The target is gamma-glutamylcyclotransferase from Acidimicrobiales.

Target sequence: MPPLFVYGTLMPGHLRWAVLEPHAVGWRPAAVEGRTYDSGRGWPAAVFAPGDDLVRGWAVDLDPDVADVVLAHLDEVEGVDAGLFRRVEVALLGGEPVVAYEWASATGDMVAIDAWDGTDEA

Starting nanobody, numbered sequentially along the chain: QVQLVESGGGLVQPGGSLRLSCAASGFSFGFYLMNWVRQPPGKGLEWVSGISPDGSKKTYADSVEGRFTIIRDNDKKMVYLQMTSLKTEDTAVYYCAREGPRGRPGDPDGLEVEGQGTQVTVSS

Predicted complex (target, then binder):
Amino acid sequence: MPPLFVYGTLMPGHLRWAVLEPHAVGWRPAAVEGRTYDSGRGWPAAVFAPGDDLVRGWAVDLDPDVADVVLAHLDEVEGVDAGLFRRVEVALLGGEPVVAYEWASATGDMVAIDAWDGTDEA
Amino acid sequence: QVQLVESGGGLVQPGGSLRLSCAASGFSFGFYLMNWVRQPPGKGLEWVSGISPDGSKKTYADSVEGRFTIIRDNDKKMVYLQMTSLKTEDTAVYYCAREGPRGRPGDPDGLEVEGQGTQVTVSS
Repeated sequence: MPPLFVYGTLMPGHLRWAVLEPHAVGWRPAAVEGRTYDSGRGWPAAVFAPGDDLVRGWAVDLDPDVADVVLAHLDEVEGVDAGLFRRVEVALLGGEPVVAYEWASATGDMVAIDAWDGTDEA
Repeated sequence: QVQLVESGGGLVQPGGSLRLSCAASGFSFGFYLMNWVRQPPGKGLEWVSGISPDGSKKTYADSVEGRFTIIRDNDKKMVYLQMTSLKTEDTAVYYCAREGPRGRPGDPDGLEVEGQGTQVTVSS
């Protein structure tokens, strides 16, 4: 099972990390070529593509016994059936394959950012 | 199928208290931010409060902060709104809502309201 690459609200210390943490057996800082956008709605969206820009985040090793179930829940939350995000396989810097959620719609009004560092609003 | 069933509303005097309940089923409850929204008479929806999936982050509209407390129980798939120091302007139908795909906290337009709501009436 490739690691899950997270770059937004699912990252350690962020709003949705508690969803992943019980199922994570390890995590580390990582990057994938592409561009991160601020949606203006409290979450980021990434488009992965070769180039000079990086999407910065974390590679999370999921417990292989539950990884498929966790990804099915994330597909629901990320609106995959509605065409908002799509689940893709991409490579980290260095070539390691990872699974990630790529923004599958127009970026429109979204503003490009270097990394998601938005504060979880209580 | 997604179901959200609100209860616990009623008629109370100003300064009174109520606890609203929301029973959720048919979706991955523990993966969603949950919210309360309300619809005052003759007005559109307004956001009241939100709670992160694990319950560790809670947010409130300015008009209710300090008076309302949002709580969730992931084992029972329940969300609660503990309301105290109620005012006449709190009169509304209250709905619980899950955050829709990529909605934002505090924005009722990004929330999925599924239930019939529960009426809260604050009147002397």

All structures and binding outcomes here are predictions, with no experimental measurements behind them.

## G30E and R102N

Would one expect a variant with G30E in the binder's CDR1 and R102N in its CDR3 to bind less well than the starting sequence? Yes, weaker binding is anticipated.

The edits add a negative charge and remove a positive one. Neither sequence can be placed reliably on the target, so no contacts explain the loss. The starting design remains the parent sequence.

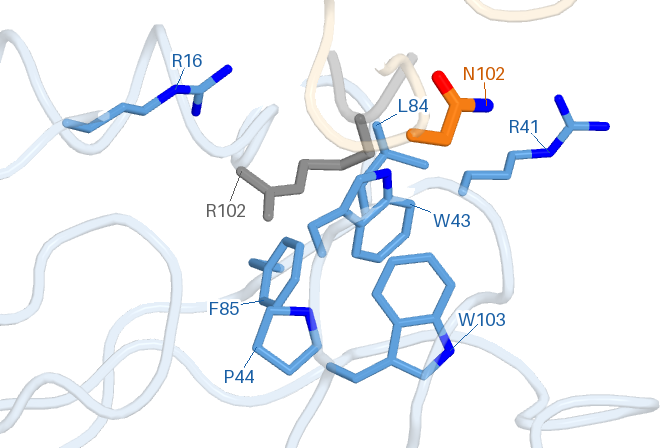
R102N near target R16, R41, W43 and L84, with the old side chain gray, the new one orange and target residues blue. Throughout, dashed lines are the polar contacts of just the one model drawn; only those that persist from model to model count as bonds in the text.

## Y32P

Is Y32P, in the binder's CDR1, an upgrade? No, it is a predicted downgrade.

Proline removes an aromatic ring and restricts the backbone, which may distort the loop, but there is still no dependable complex to check this against. The edit is dropped.

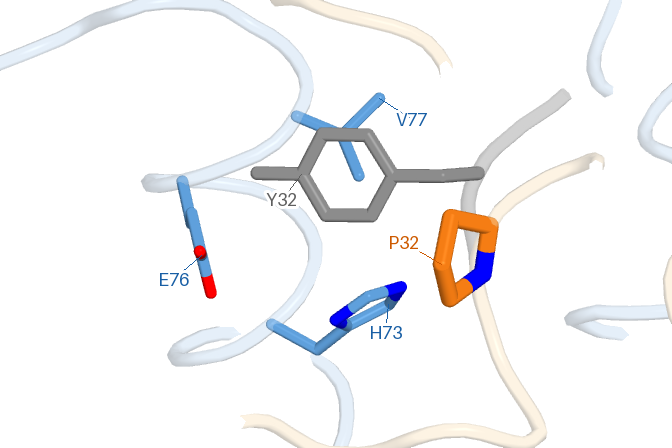
Y32P beside target H73, E76 and V77.

## R102F

What's the likely effect of R102F in the binder? Likely a loss in binding.

An aromatic ring seems a poor substitute for the flexible, charged arginine, although the docking is too uncertain to show why. The parent sequence stands.

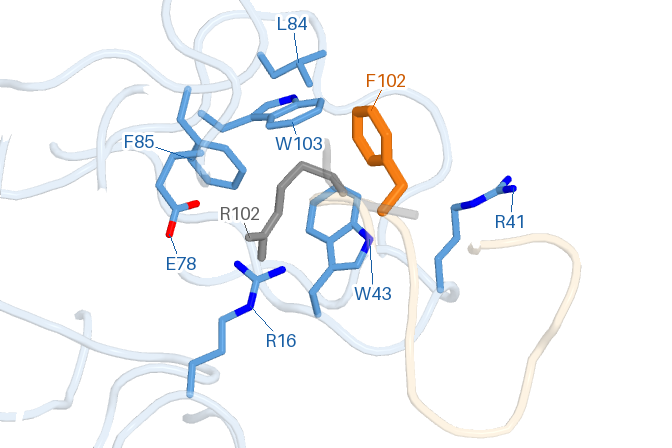
R102F among target R41, W43, L84 and F85.

## F31W

Would you call F31W, in the binder's CDR1, a gain or a loss for binding? Seemingly a gain, by the prediction.

The nanobody now takes up a credible position, with its W31 against V19, H23, V70, H73 and L74 on the target's helices. The larger indole ring probably fills this mostly nonpolar site better than phenylalanine does, anchoring the loop. F31W enters the parent sequence.

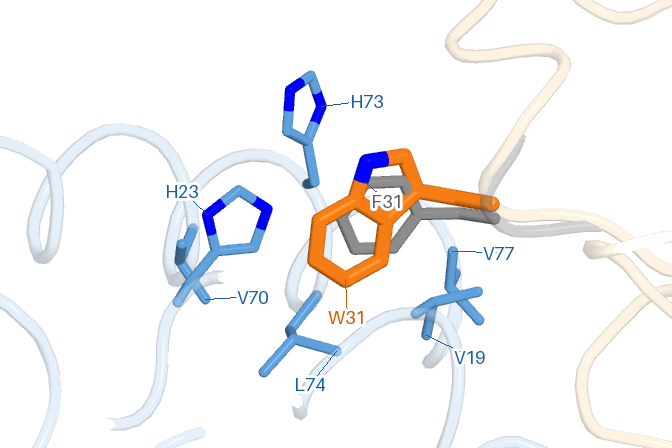
F31W with target V19, H23, V70, H73, L74 and V77.

## P53L and P105L

Should we expect P53L in the binder's CDR2, together with P105L in CDR3, to weaken binding? Yes, much weaker binding is anticipated.

In the parent sequence, P53 rests on target V19 and P105 on target A122. The variant has no trustworthy placement. Leucine is bulkier than proline and frees the backbone, so either loop could shift, and this pair alone cannot show which edit is responsible. Neither is kept.

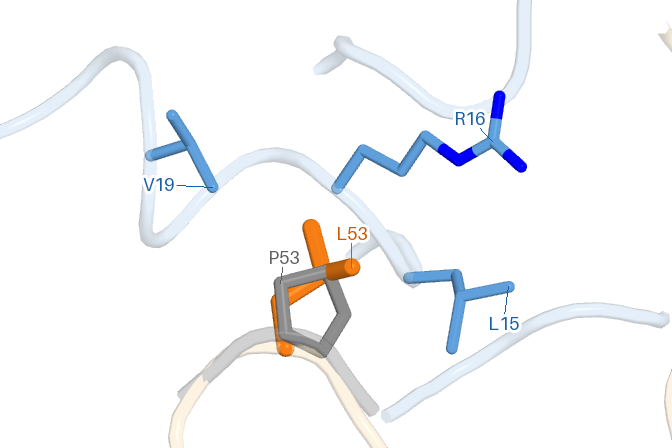
P53L near target L15, R16 and V19.

## P101I

Is P101I, in the binder's CDR3, an upgrade? No, it is modelled as more of a sidegrade.

Binder P101 lies against target V77, E78, L84 and F85, and its backbone hydrogen-bonds to target W43. Isoleucine keeps all of this except the V77 contact. Elsewhere, binder Y32 gains a hydrogen bond to target E76, while binder L33 leaves target R16. The changes plausibly cancel, and the parent sequence keeps proline.

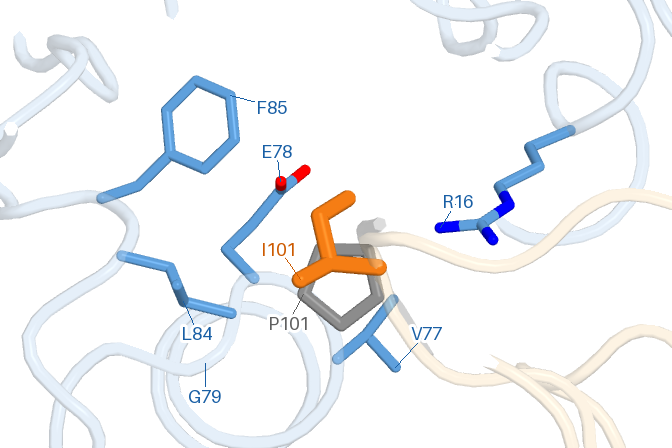
P101I beside target V77, E78, L84 and F85.

## P101D

What is P101D likely to do at the same binder position? It is predicted to reduce binding.

The complex can no longer be modelled with confidence. In proline's place, aspartate would put a negative charge beside the target's nonpolar V77, L84 and F85 and its acidic E78, probably an unfavorable setting. The edit is discarded.

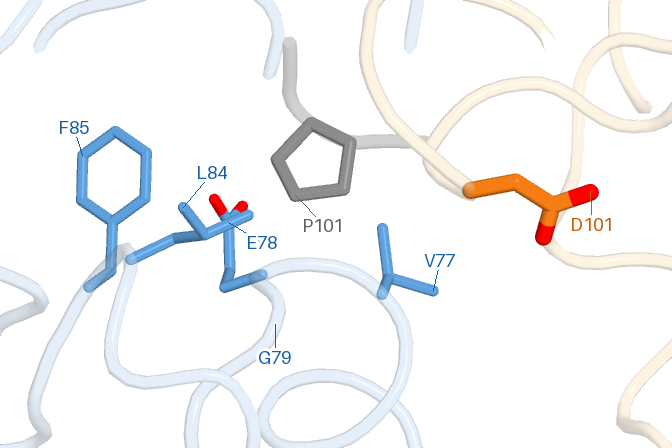
P101D laid onto the parent sequence's pose, near target V77, E78, L84 and F85.

## P101Q

In your view, is the binder's P101Q variant a gain or a loss? Seemingly a loss in computed binding.

Glutamine only grazes target R16, V77 and L84. Proline's close packing and its backbone bond to target W43 disappear, as does the contact of binder L33 with target R16. Taken with isoleucine and aspartate, this suggests that the site disfavors polar side chains, even uncharged ones. Proline stays.

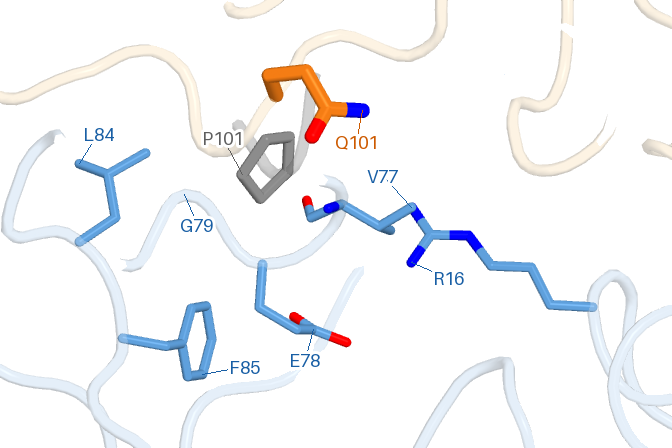
P101Q with target R16, V77, L84 and F85.

## S28G and Y32L

Would one anticipate that S28G and Y32L, both in the binder's CDR1, give poorer binding than the parent sequence? Yes, weaker binding is expected.

Binder S28 leans on target H73 and hydrogen-bonds to it and to target E76, whereas glycine offers only a backbone bond to E76. Binder Y32 touches target E76 and V77, and leucine retains just V77.

Target R16 loses contact with binder L33 but gains a salt bridge to binder E99 and a bond to the backbone of binder W31. Binder P101 also reaches target G79. Losing serine's hydroxyl may outweigh these gains, though the edits are not separated here. Both are dropped.

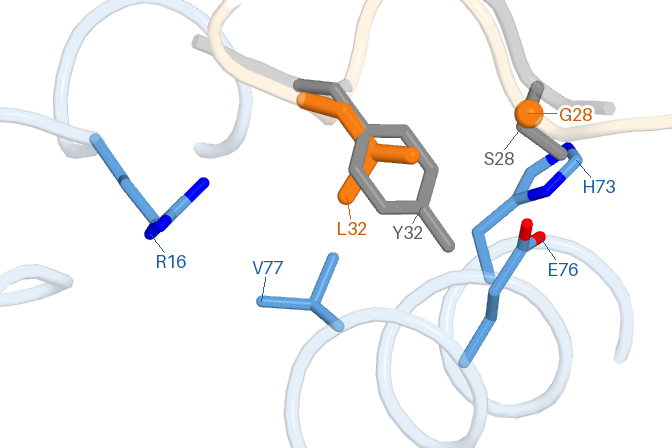
S28G and Y32L near target R16, H73, E76 and V77.

## R102G

Is R102G an upgrade for the binder? Yes, a predicted upgrade.

Arginine lies against target W43 and L84. Glycine gives that up and makes a backbone hydrogen bond to target R41. Binder P101 now also presses on target W43 and binder Y32 bonds to target E76, although binder P105 loses its contact with target A122.

Asparagine and phenylalanine both appear in poorer variants of the starting sequence, so the benefit may lie in having no side chain, which could let CDR3 bend toward the target's loop. R102G joins the parent sequence.

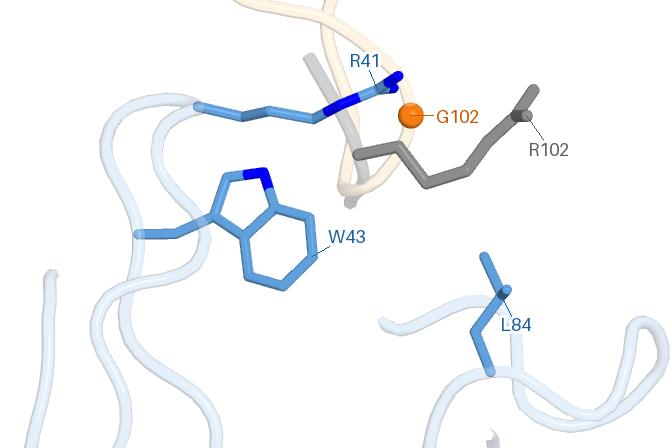
R102G beside target R41, W43 and L84.

## P101I beside G102

What's the likely effect of P101I now that its neighbor in the binder is glycine? Likely a loss in binding.

Isoleucine preserves packing with target W43, E78, L84 and F85. However, the backbone bond to W43 goes, and packing on target V77 gives way to a hydrogen bond between backbones. Proline's rigidity may matter more beside a flexible glycine, which would explain why a previously neutral edit now carries a cost. The parent sequence is unchanged.

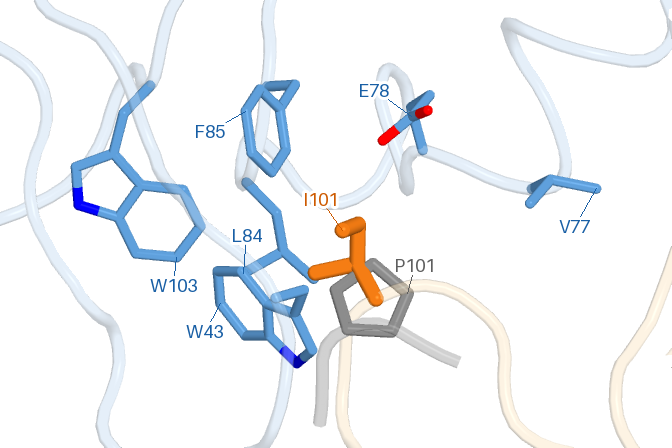
P101I among target W43, V77, E78, L84 and F85.

## G30A and Y32L

Would you judge G30A with Y32L, in the binder's CDR1, a gain or a loss? Seemingly a gain in predicted binding.

Alanine, like glycine, merely brushes target V19. Leucine keeps tyrosine's contact with target V77 but gives up its packing and hydrogen bond with target E76. Between the edits, binder W31 extends its reach to target L20 and V77, and its backbone bonds to target R16.

A better-seated tryptophan may more than repay the contacts lost by binder L33, P53 and P101 with target R16, V19 and W43, respectively. Neither edit can be credited alone, and both are carried forward.

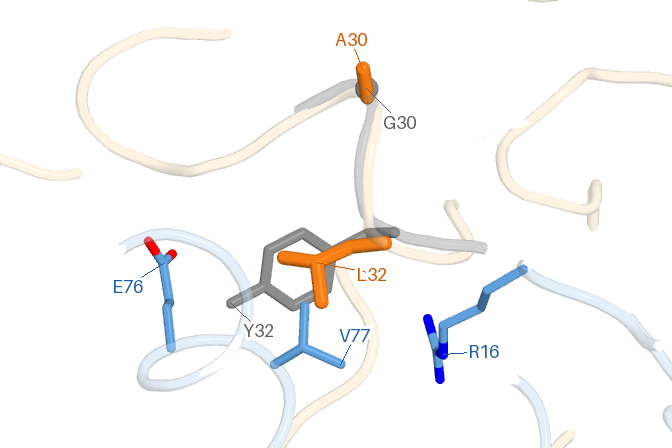
G30A and Y32L with target R16, E76 and V77.

## S28L and P53T

Would one expect the binder with S28L and P53T to hold the target less well than the parent sequence? Yes, far weaker binding is anticipated.

No reliable docking remains. Leucine lacks the hydroxyl with which binder S28 engages target H73 and E76, while threonine replaces a rigid, nonpolar ring resting on target L15. Either change could be damaging, and neither is retained.

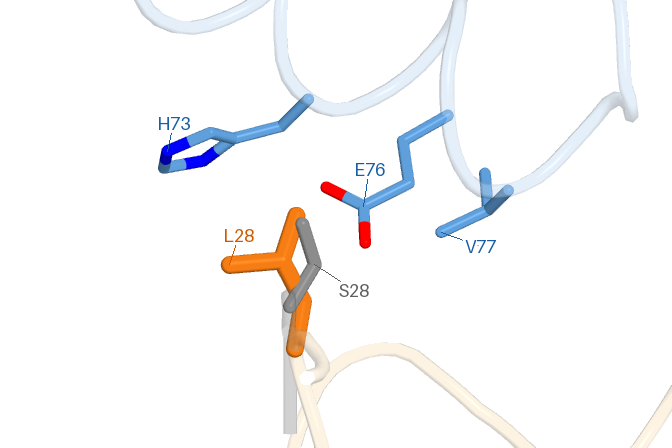
S28L beside target H73, E76 and V77.

## P105L

Is the binder edit P105L an upgrade on its own? Yes, it is computed to be an upgrade.

Proline touches target E121 and A122, and leucine keeps only A122. Next door, however, binder R104 gains a hydrogen bond to the backbone of target G40, perhaps because removing proline lets CDR3 adjust. This points to P53L as the likelier problem in the earlier pairing, although the parent sequence has since changed. P105L is kept.

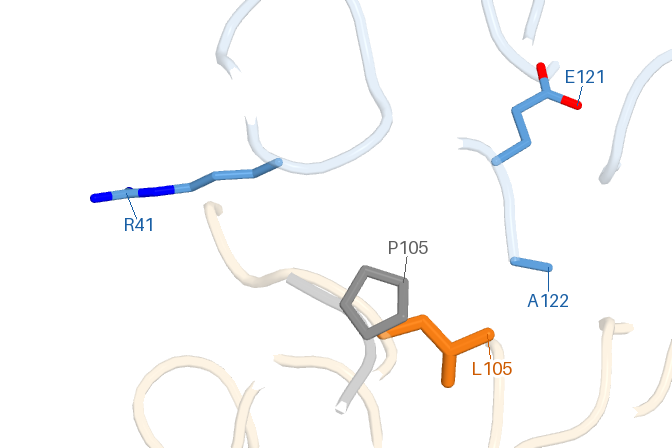
P105L near target R41, E121 and A122.

## W31G and T59W

What's the likely effect of W31G together with T59W, just beyond the binder's CDR2 loop? Likely a large loss in binding.

Glycine removes the ring that sits against target V19, L20, H23, V70, H73, L74 and V77, and the nanobody's placement becomes uncertain. Binder T59 only skims target A122. Losing the anchor is the more plausible cause, though a bulky W59 could contribute. Both edits are rejected.

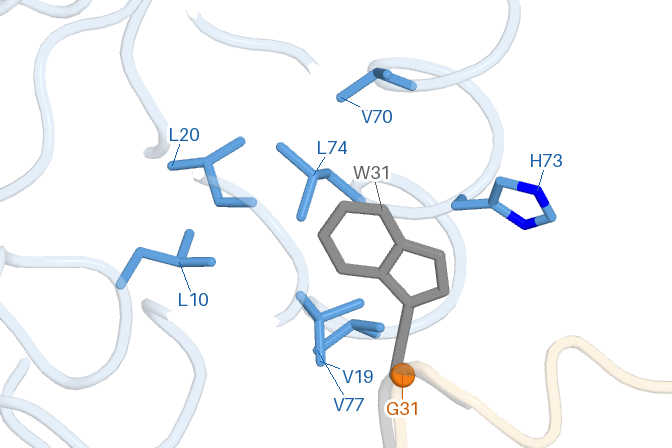
W31G laid onto the parent sequence's pose, near target V19, L20, V70, H73, L74 and V77.

## What the predictions favor

The best design carries G30A, F31W, Y32L, R102G and P105L. It is predicted to bind far better than the start, with moderate confidence in the modelled interface.

Final sequence: QVQLVESGGGLVQPGGSLRLSCAASGFSFAWLLMNWVRQPPGKGLEWVSGISPDGSKKTYADSVEGRFTIIRDNDKKMVYLQMTSLKTEDTAVYYCAREGPGGRLGDPDGLEVEGQGTQVTVSS

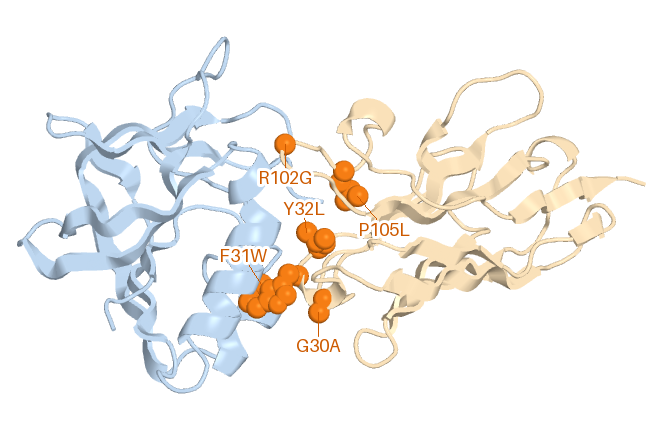
The final complex, with the target pale blue, the binder pale orange and side chains that differ from the start as orange spheres.

Above all, the predictions favor tryptophan at binder position 31, set against the target's helices. Nearby, they favor a small hydrogen-bonding serine at 28, facing target H73 and E76, and alanine at 30 with leucine at 32 as a pair.

In CDR3, they favor nonpolar, rigid proline at 101 against target G79 and L84, glycine at 102, and leucine at 105 against target A122. In this arrangement the backbones of binder G102 and G103 bond to target R41 and W43, and binder R104 bonds to target G40. Binder L33 and P53 cover target L15, while salt bridges join binder E99 to target R16 and binder K57 to target E121, though no variant edits those charges.

The predictions argue against polar or acidic side chains at binder position 101 and phenylalanine at 102, as well as proline at 32. On the less direct evidence of paired edits, they also discourage stripping the ring from binder W31 or replacing binder S28 or P53.